Designing a nanobody against a PqqD family protein

The target is a PqqD family protein from Bacillota, possibly a single domain of it.

Target sequence: MAIPFIMMSLDKPRKLRFGMGAMVEFEQLTGIKLMELNDEMSMDVCSKLLWIMLKQEDKELTLEKTCELIDEYAESITEVITAITKAIEAAFQKETNHPNVKPLKK

The starting binder is a nanobody, numbered sequentially along its chain.

Starting sequence: EVQLVESGGGLVQAGESLRLSCAASGSGLFILETGWYRQPPGKQREGVAAIDIDGDLYYAESVKGRFAISKANAKNTVYLQMNSLRPEDTAVYYCKVLRLGQDYWGQGTQVTVSS

In silico complex, binder last:
Amino acid sequence: MAIPFIMMSLDKPRKLRFGMGAMVEFEQLTGIKLMELNDEMSMDVCSKLLWIMLKQEDKELTLEKTCELIDEYAESITEVITAITKAIEAAFQKETNHPNVKPLKK
Amino acid sequence: EVQLVESGGGLVQAGESLRLSCAASGSGLFILETGWYRQPPGKQREGVAAIDIDGDLYYAESVKGRFAISKANAKNTVYLQMNSLRPEDTAVYYCKVLRLGQDYWGQGTQVTVSS
């Protein structure tokens, strides 16, 4: 079963994956269980989470380089959190039960 | 984790408006989607409206143009403005949050629209 990914534009289009191995690595690295993430999450935790997701497709990527990519290419910390959220939800393969309509346009 | 409290339900006449609120306590980060669902008497629960993490809005065809979902800035509160209410809108309305792969549901608020 393939681990789903989401795309994030940094220095180039990059894939974020958060499979079981990545989840275990995150918990081992930080001591934080995924379900314990909250609004007081540090940028250290946020950057490590993104790094673990990115390095699934780029094994040579370092945490320091990940922080540089965030600084240079992310429009905001909100963009990083959004990408992380989508990657986590993709890994759970949770269906949304949207009403059968397209988003409203402005 | 996340606790949801709906409010704003009640008894109204057809054509009137109500505004439902869904206040989330606990963590507000990592929410992929917040939505409103309803269960009419004797029917299955159905989706009404949703707002996702990108701010995209979704509506059931039956409420499009009459209902509006919105989200309060810097708050864990989502609203459903229900205009031009009809008797068929009578239902228990539930708020749902999808966070970290888990669904969280409120206890529901009754909306009754008399003709």

The site on the target comprises a helix end and loop from L34 to M41, a helical face from T82 to F92, and the tail beyond. All structures and binding outcomes here are computed, not measured. Each step makes one or more replacements in the template, the best design so far, and is judged against it.

The first step is D56F, in CDR2. According to the prediction, it makes the binder no better or worse at holding the target. Aspartate and phenylalanine both rest against the target's P103, so the ring finds no new partner. The template stays.

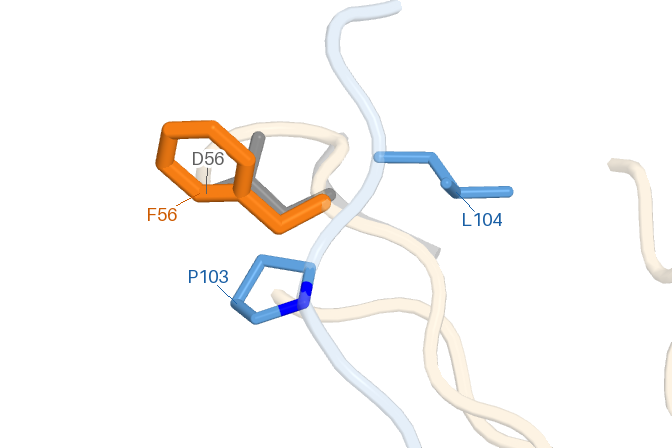
D56F near target P103 and L104, with the old side chain gray, the new one orange and target residues blue. Only one of the repeated predictions is pictured each time, with dashes for its possible hydrogen bonds; the text counts only contacts that most of the models share.

After S27N in CDR1 and D54Y in CDR2, the binder is expected to show a large loss in affinity, and both are dropped. In the template, S27 hydrogen-bonds to the target's D39, and D54 forms a salt bridge with the target's K86. Tyrosine cannot supply that charge, a plausible cause, but the variant has no reliable placement and either replacement could be responsible.

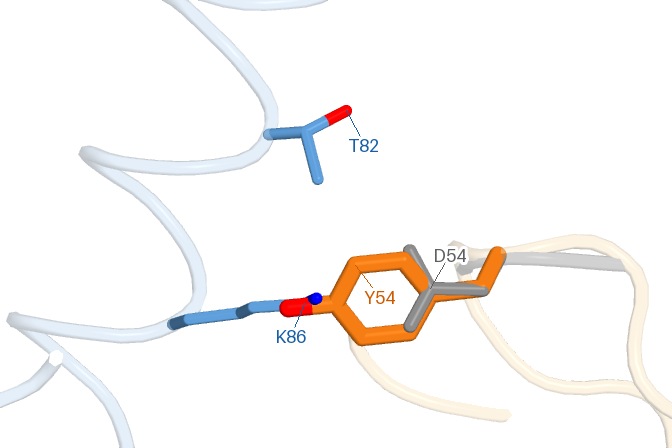
D54Y near target T82 and K86, with the variant laid onto the earlier pose.

Compared with the template, the binder carrying D56L and Y59M, both in CDR2, shows essentially no change in predicted affinity. L56 only grazes the target's P103 and L104. M59 lies against target L104 and pairs backbones with target K102, where tyrosine merely brushed the tail. These contacts bring no net benefit, and the template stays.

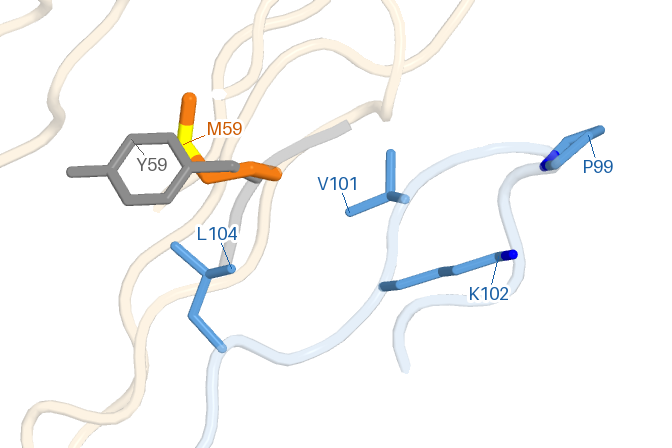
Y59M with target P99, V101, K102 and L104.

Modelling Y59F suggests roughly unchanged binding. Without the hydroxyl, the ring still skims the target's L104, so the hydroxyl seems to contribute little. The template keeps tyrosine.

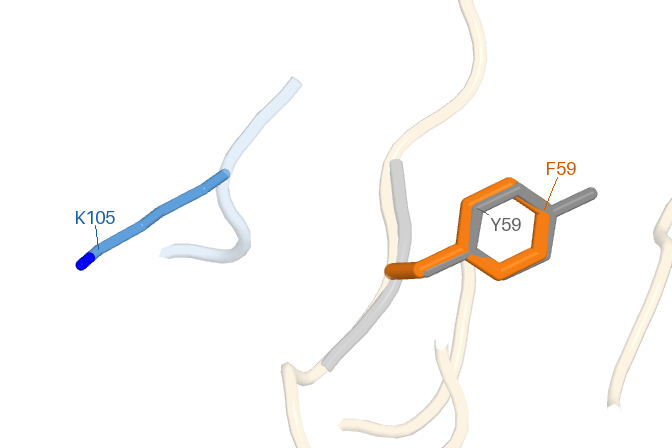
Y59F near target K105, with the old binder laid onto the new pose.

According to the prediction, Y59G leaves the binder's hold about the same. The side chain is gone, yet the backbone hydrogen-bonds to the target's K102, as it did with methionine. Side-chain identity apparently matters little here, and the template is unchanged.

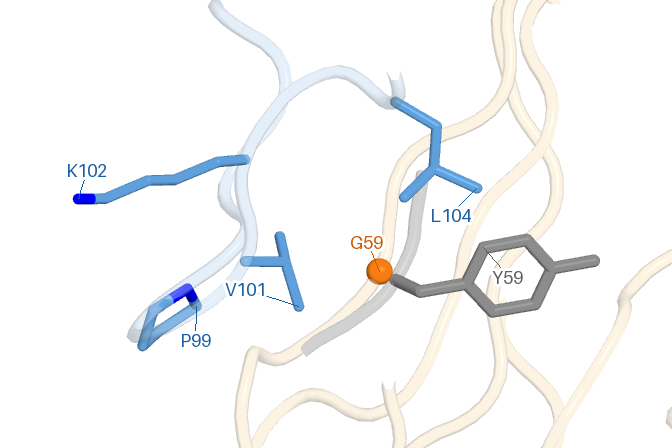
Y59G with target P99, V101, K102 and L104.

After S27A and L32D, both in CDR1, the binder is expected to lose affinity. Alanine gives up the hydrogen bond to the target's D39, while aspartate puts a negative charge beside the target's E89, where leucine sat. The binder shifts, losing CDR3's backbone bonds to target E89 and the salt bridge from its D103 to target K94. Repulsion is a likely contributor, though it is not tested alone. Neither replacement is kept.

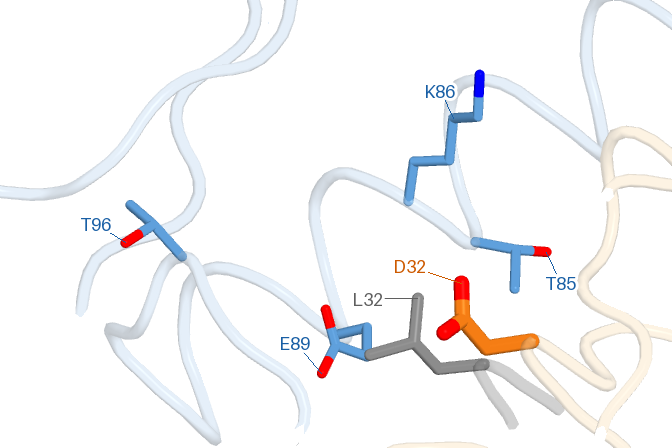
L32D with target T85, K86, E89 and T96.

Relative to the template, the binder carrying Y104S in CDR3 shows a large loss of predicted affinity and cannot be placed with confidence. The tyrosine only brushes the target's M35, so its contacts do not explain the result. It may instead support the shape of CDR3, and it stays.

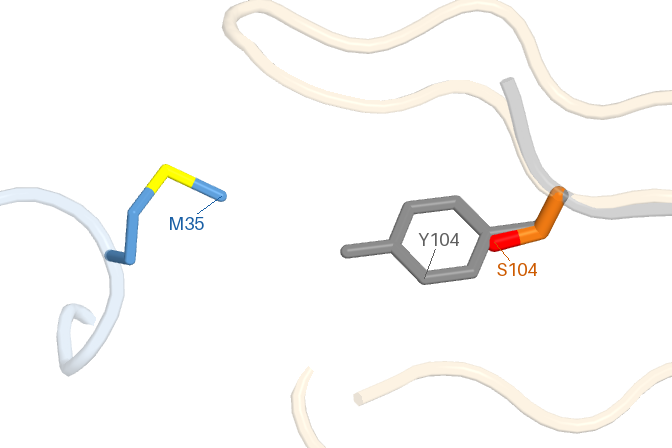
Y104S near target M35, with the variant laid onto the earlier pose.

Modelling L32I in CDR1 with L100M in CDR3 suggests better binding. Leucine 32 met only the target's E89, whereas branched isoleucine also covers target T85 and K86. Flexible M100 trades target L37 for L34, keeping target M35 and I88 and its backbone bond to target E89. The binder's F30 also reaches target I88. A closer nonpolar fit may explain the gain, which belongs to the pair. This design becomes the template.

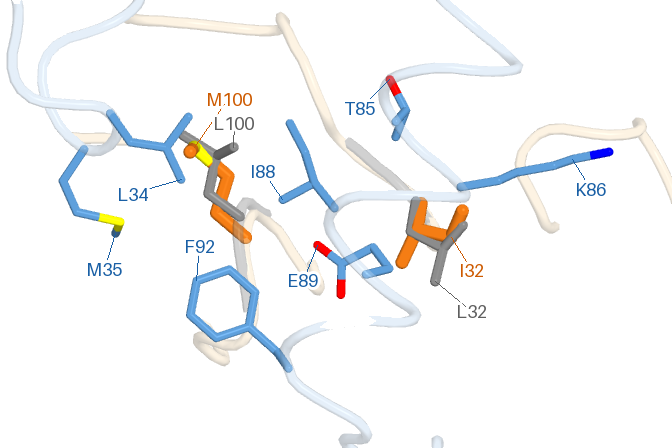
L100M and L32I with target L34, M35, T85, K86, I88, E89 and F92.

According to the prediction, A50P, I53A and L57I, all in CDR2, make the binder far worse at holding the target. No dependable complex emerges. In the template, A50 touches the target's H98, I53 covers target T82, T85 and K86, and L57 grazes the tail. Alanine may leave a gap against the helix, or proline may distort the strand. None is kept.

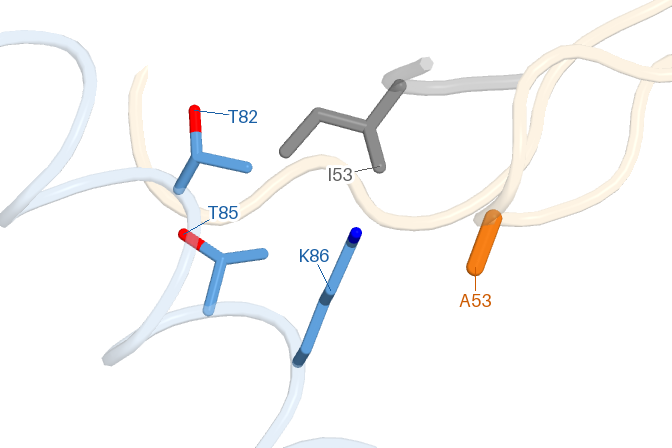
I53A near target T82, T85 and K86, with the variant laid onto the earlier pose.

After L29I, D54W and D103E, one in each CDR, the binder is expected to suffer a large loss in affinity, so the template stays. L29 nestles against the target's N38, D39, M41 and I81, while D54 and D103 pair with target K86 and K94. The variant's placement is too uncertain to read contacts from. Again a bulky ring replaces the charge at 54, a suspect but not an isolated cause.

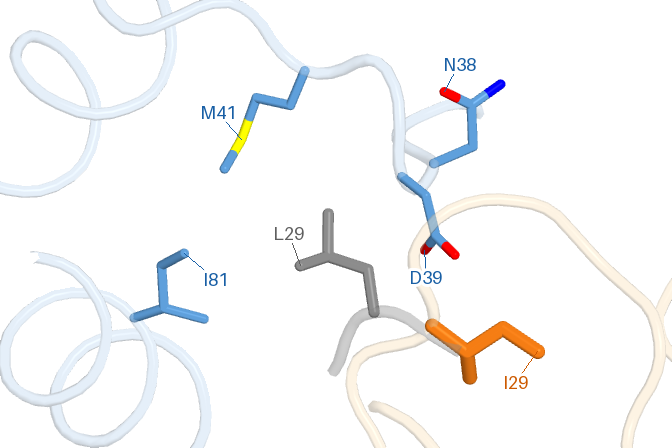
L29I near target N38, D39, M41 and I81, with the variant laid onto the earlier pose.

Compared with the template, the binder carrying E33Q in CDR1 and L98Y in CDR3 shows a loss of predicted affinity. E33 hydrogen-bonded to the target's H98, but neutral glutamine finds no lasting partner. Tyrosine leans on target E89 where leucine touched target K94, and the binder's M100 loses its backbone bond to that glutamate. The lost polar contacts may account for the decline. Both replacements are dropped.

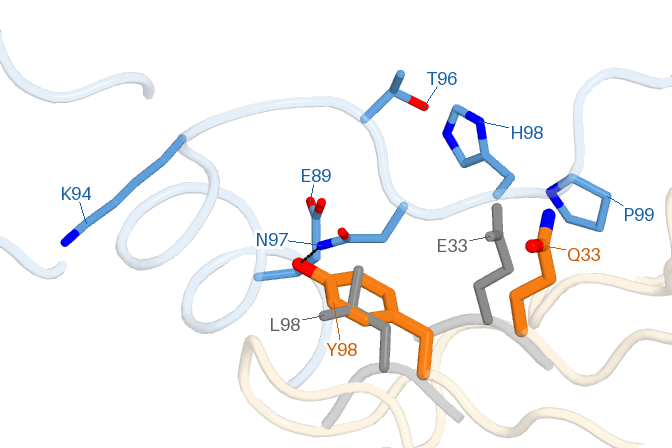
L98Y and E33Q with target E89, K94, T96, N97, H98 and P99.

Modelling F30L and I32D in CDR1 with L98R in CDR3 suggests much poorer binding. The smaller L30 loses the target's M41 and I84. D32 gives up target T85 and K86 and again brings a like charge near target E89, while R98 forms a salt bridge with that glutamate. Reduced burial and repulsion could both contribute. The template stays.

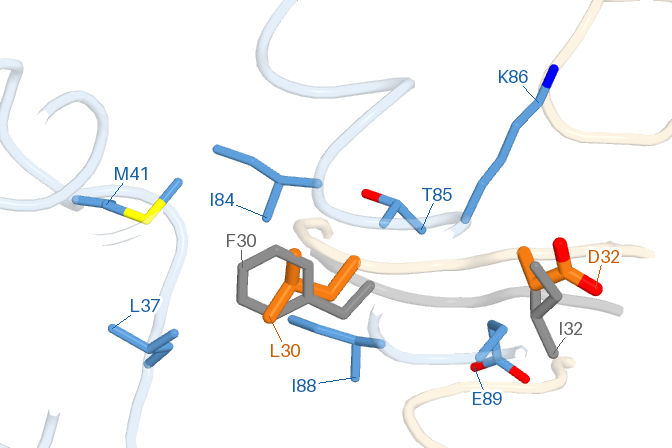
F30L and I32D with target L37, M41, I84, T85, K86, I88 and E89.

According to the prediction, L98R alone makes the binder better at holding the target. Arginine trades leucine's contact with target K94 for a salt bridge to target E89. That seems to outweigh losing the binder's M100 backbone bond and D103 salt bridge. It also points to the CDR1 replacements as the trouble in the previous step. R98 enters the template.

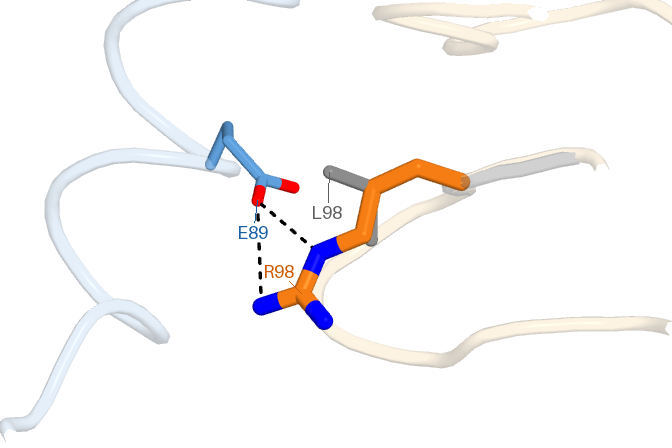
L98R with target E89, with the old binder laid onto the new pose.

After S27K in CDR1 and R99L and M100L in CDR3, the binder is expected to lose much affinity. Lysine fails to replace serine's hydrogen bond to the target's D39. L99 bonds to target N38 through its backbone, where arginine held the backbone of target L37, and L100 leaves target L34 and M35. The binder shifts, and CDR1 loses its backbone bonds to target D39. The loop's polar anchoring seems disrupted, and none of these replacements is kept.

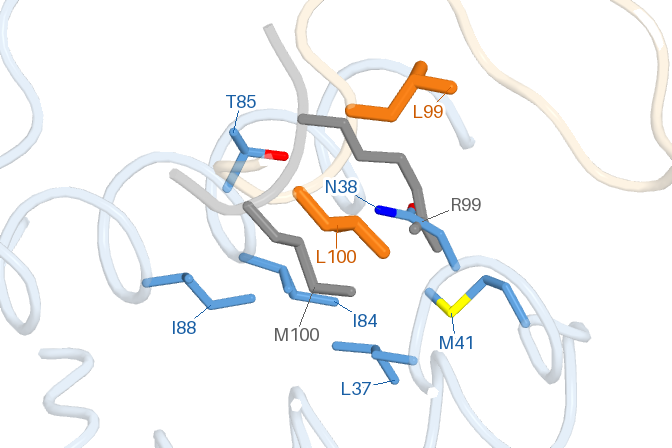
M100L and R99L with target L37, N38, M41, I84, T85 and I88, with the old binder laid onto the new pose.

Relative to the template, the binder carrying L29A in CDR1 and R99K in CDR3 shows a loss of predicted affinity. Alanine only skims the target loop from L37 to D39, where leucine lay snugly. Lysine loses arginine's hydrogen bond to the backbone of target L37, perhaps for want of the broad guanidinium group. The template stays.

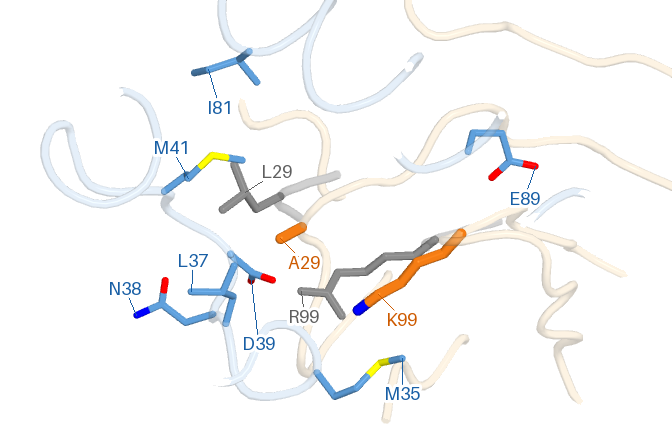
L29A and R99K with target M35, L37, N38, D39, M41, I81 and E89.

Modelling G28T and L29A in CDR1 with Y58F in CDR2 suggests better binding. Glycine offered the target's D39 only a backbone bond, whereas threonine hydrogen-bonds to both its side chain and its backbone. T28 and A29 both pair backbones with target L37, and the binder's N76 bonds to target D39 as S27 lets go. F58 keeps tyrosine's contacts with target L104 to K106. The rearranged bonds plausibly drive the gain, and alanine at 29 is evidently acceptable in this company. All three are kept.

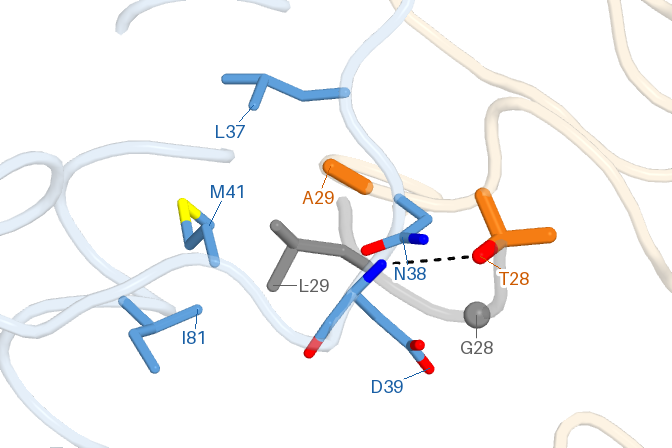
L29A and G28T with target L37, N38, D39, M41 and I81.

This design is the best overall, with a confidently modelled interface and far better predicted binding than the start. It carries G28T, L29A, L32I, Y58F, L98R and L100M.

Final sequence: EVQLVESGGGLVQAGESLRLSCAASGSTAFIIETGWYRQPPGKQREGVAAIDIDGDLFYAESVKGRFAISKANAKNTVYLQMNSLRPEDTAVYYCKVRRMGQDYWGQGTQVTVSS

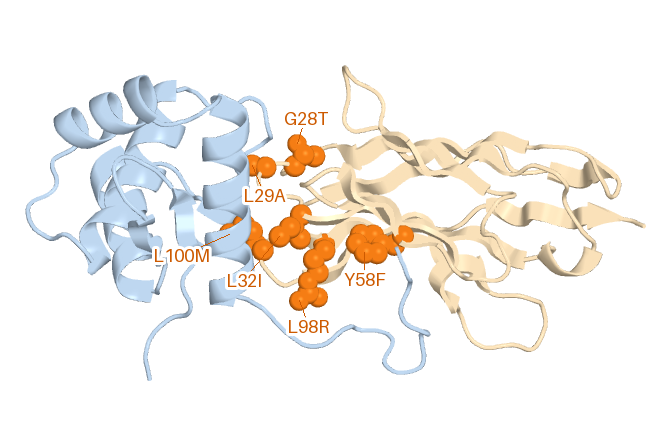
The final complex, with the target pale blue, the binder pale orange and side chains that differ from the start as orange spheres.

The predictions favor a nonpolar core: binder F30 and M100 against the target surface formed by L34, M35, L37 and I88, with binder I32 and I53 along the helix around target T85. Around this core they favor complementary charges, with binder R98 facing target E89 and binder D54 facing target K86. The target loop from M35 to D39 appears to want hydrogen-bond partners, supplied by binder T28, R99 and the CDR1 backbone. Binder positions 56 and 59, facing the tail, tolerate varied side chains.

The predictions disfavor serine in place of binder Y104. They also caution against aspartate at 32, bulky rings at 54, smaller side chains at 30 or 53, and losing arginine at 99, though each of these was tried only alongside other replacements.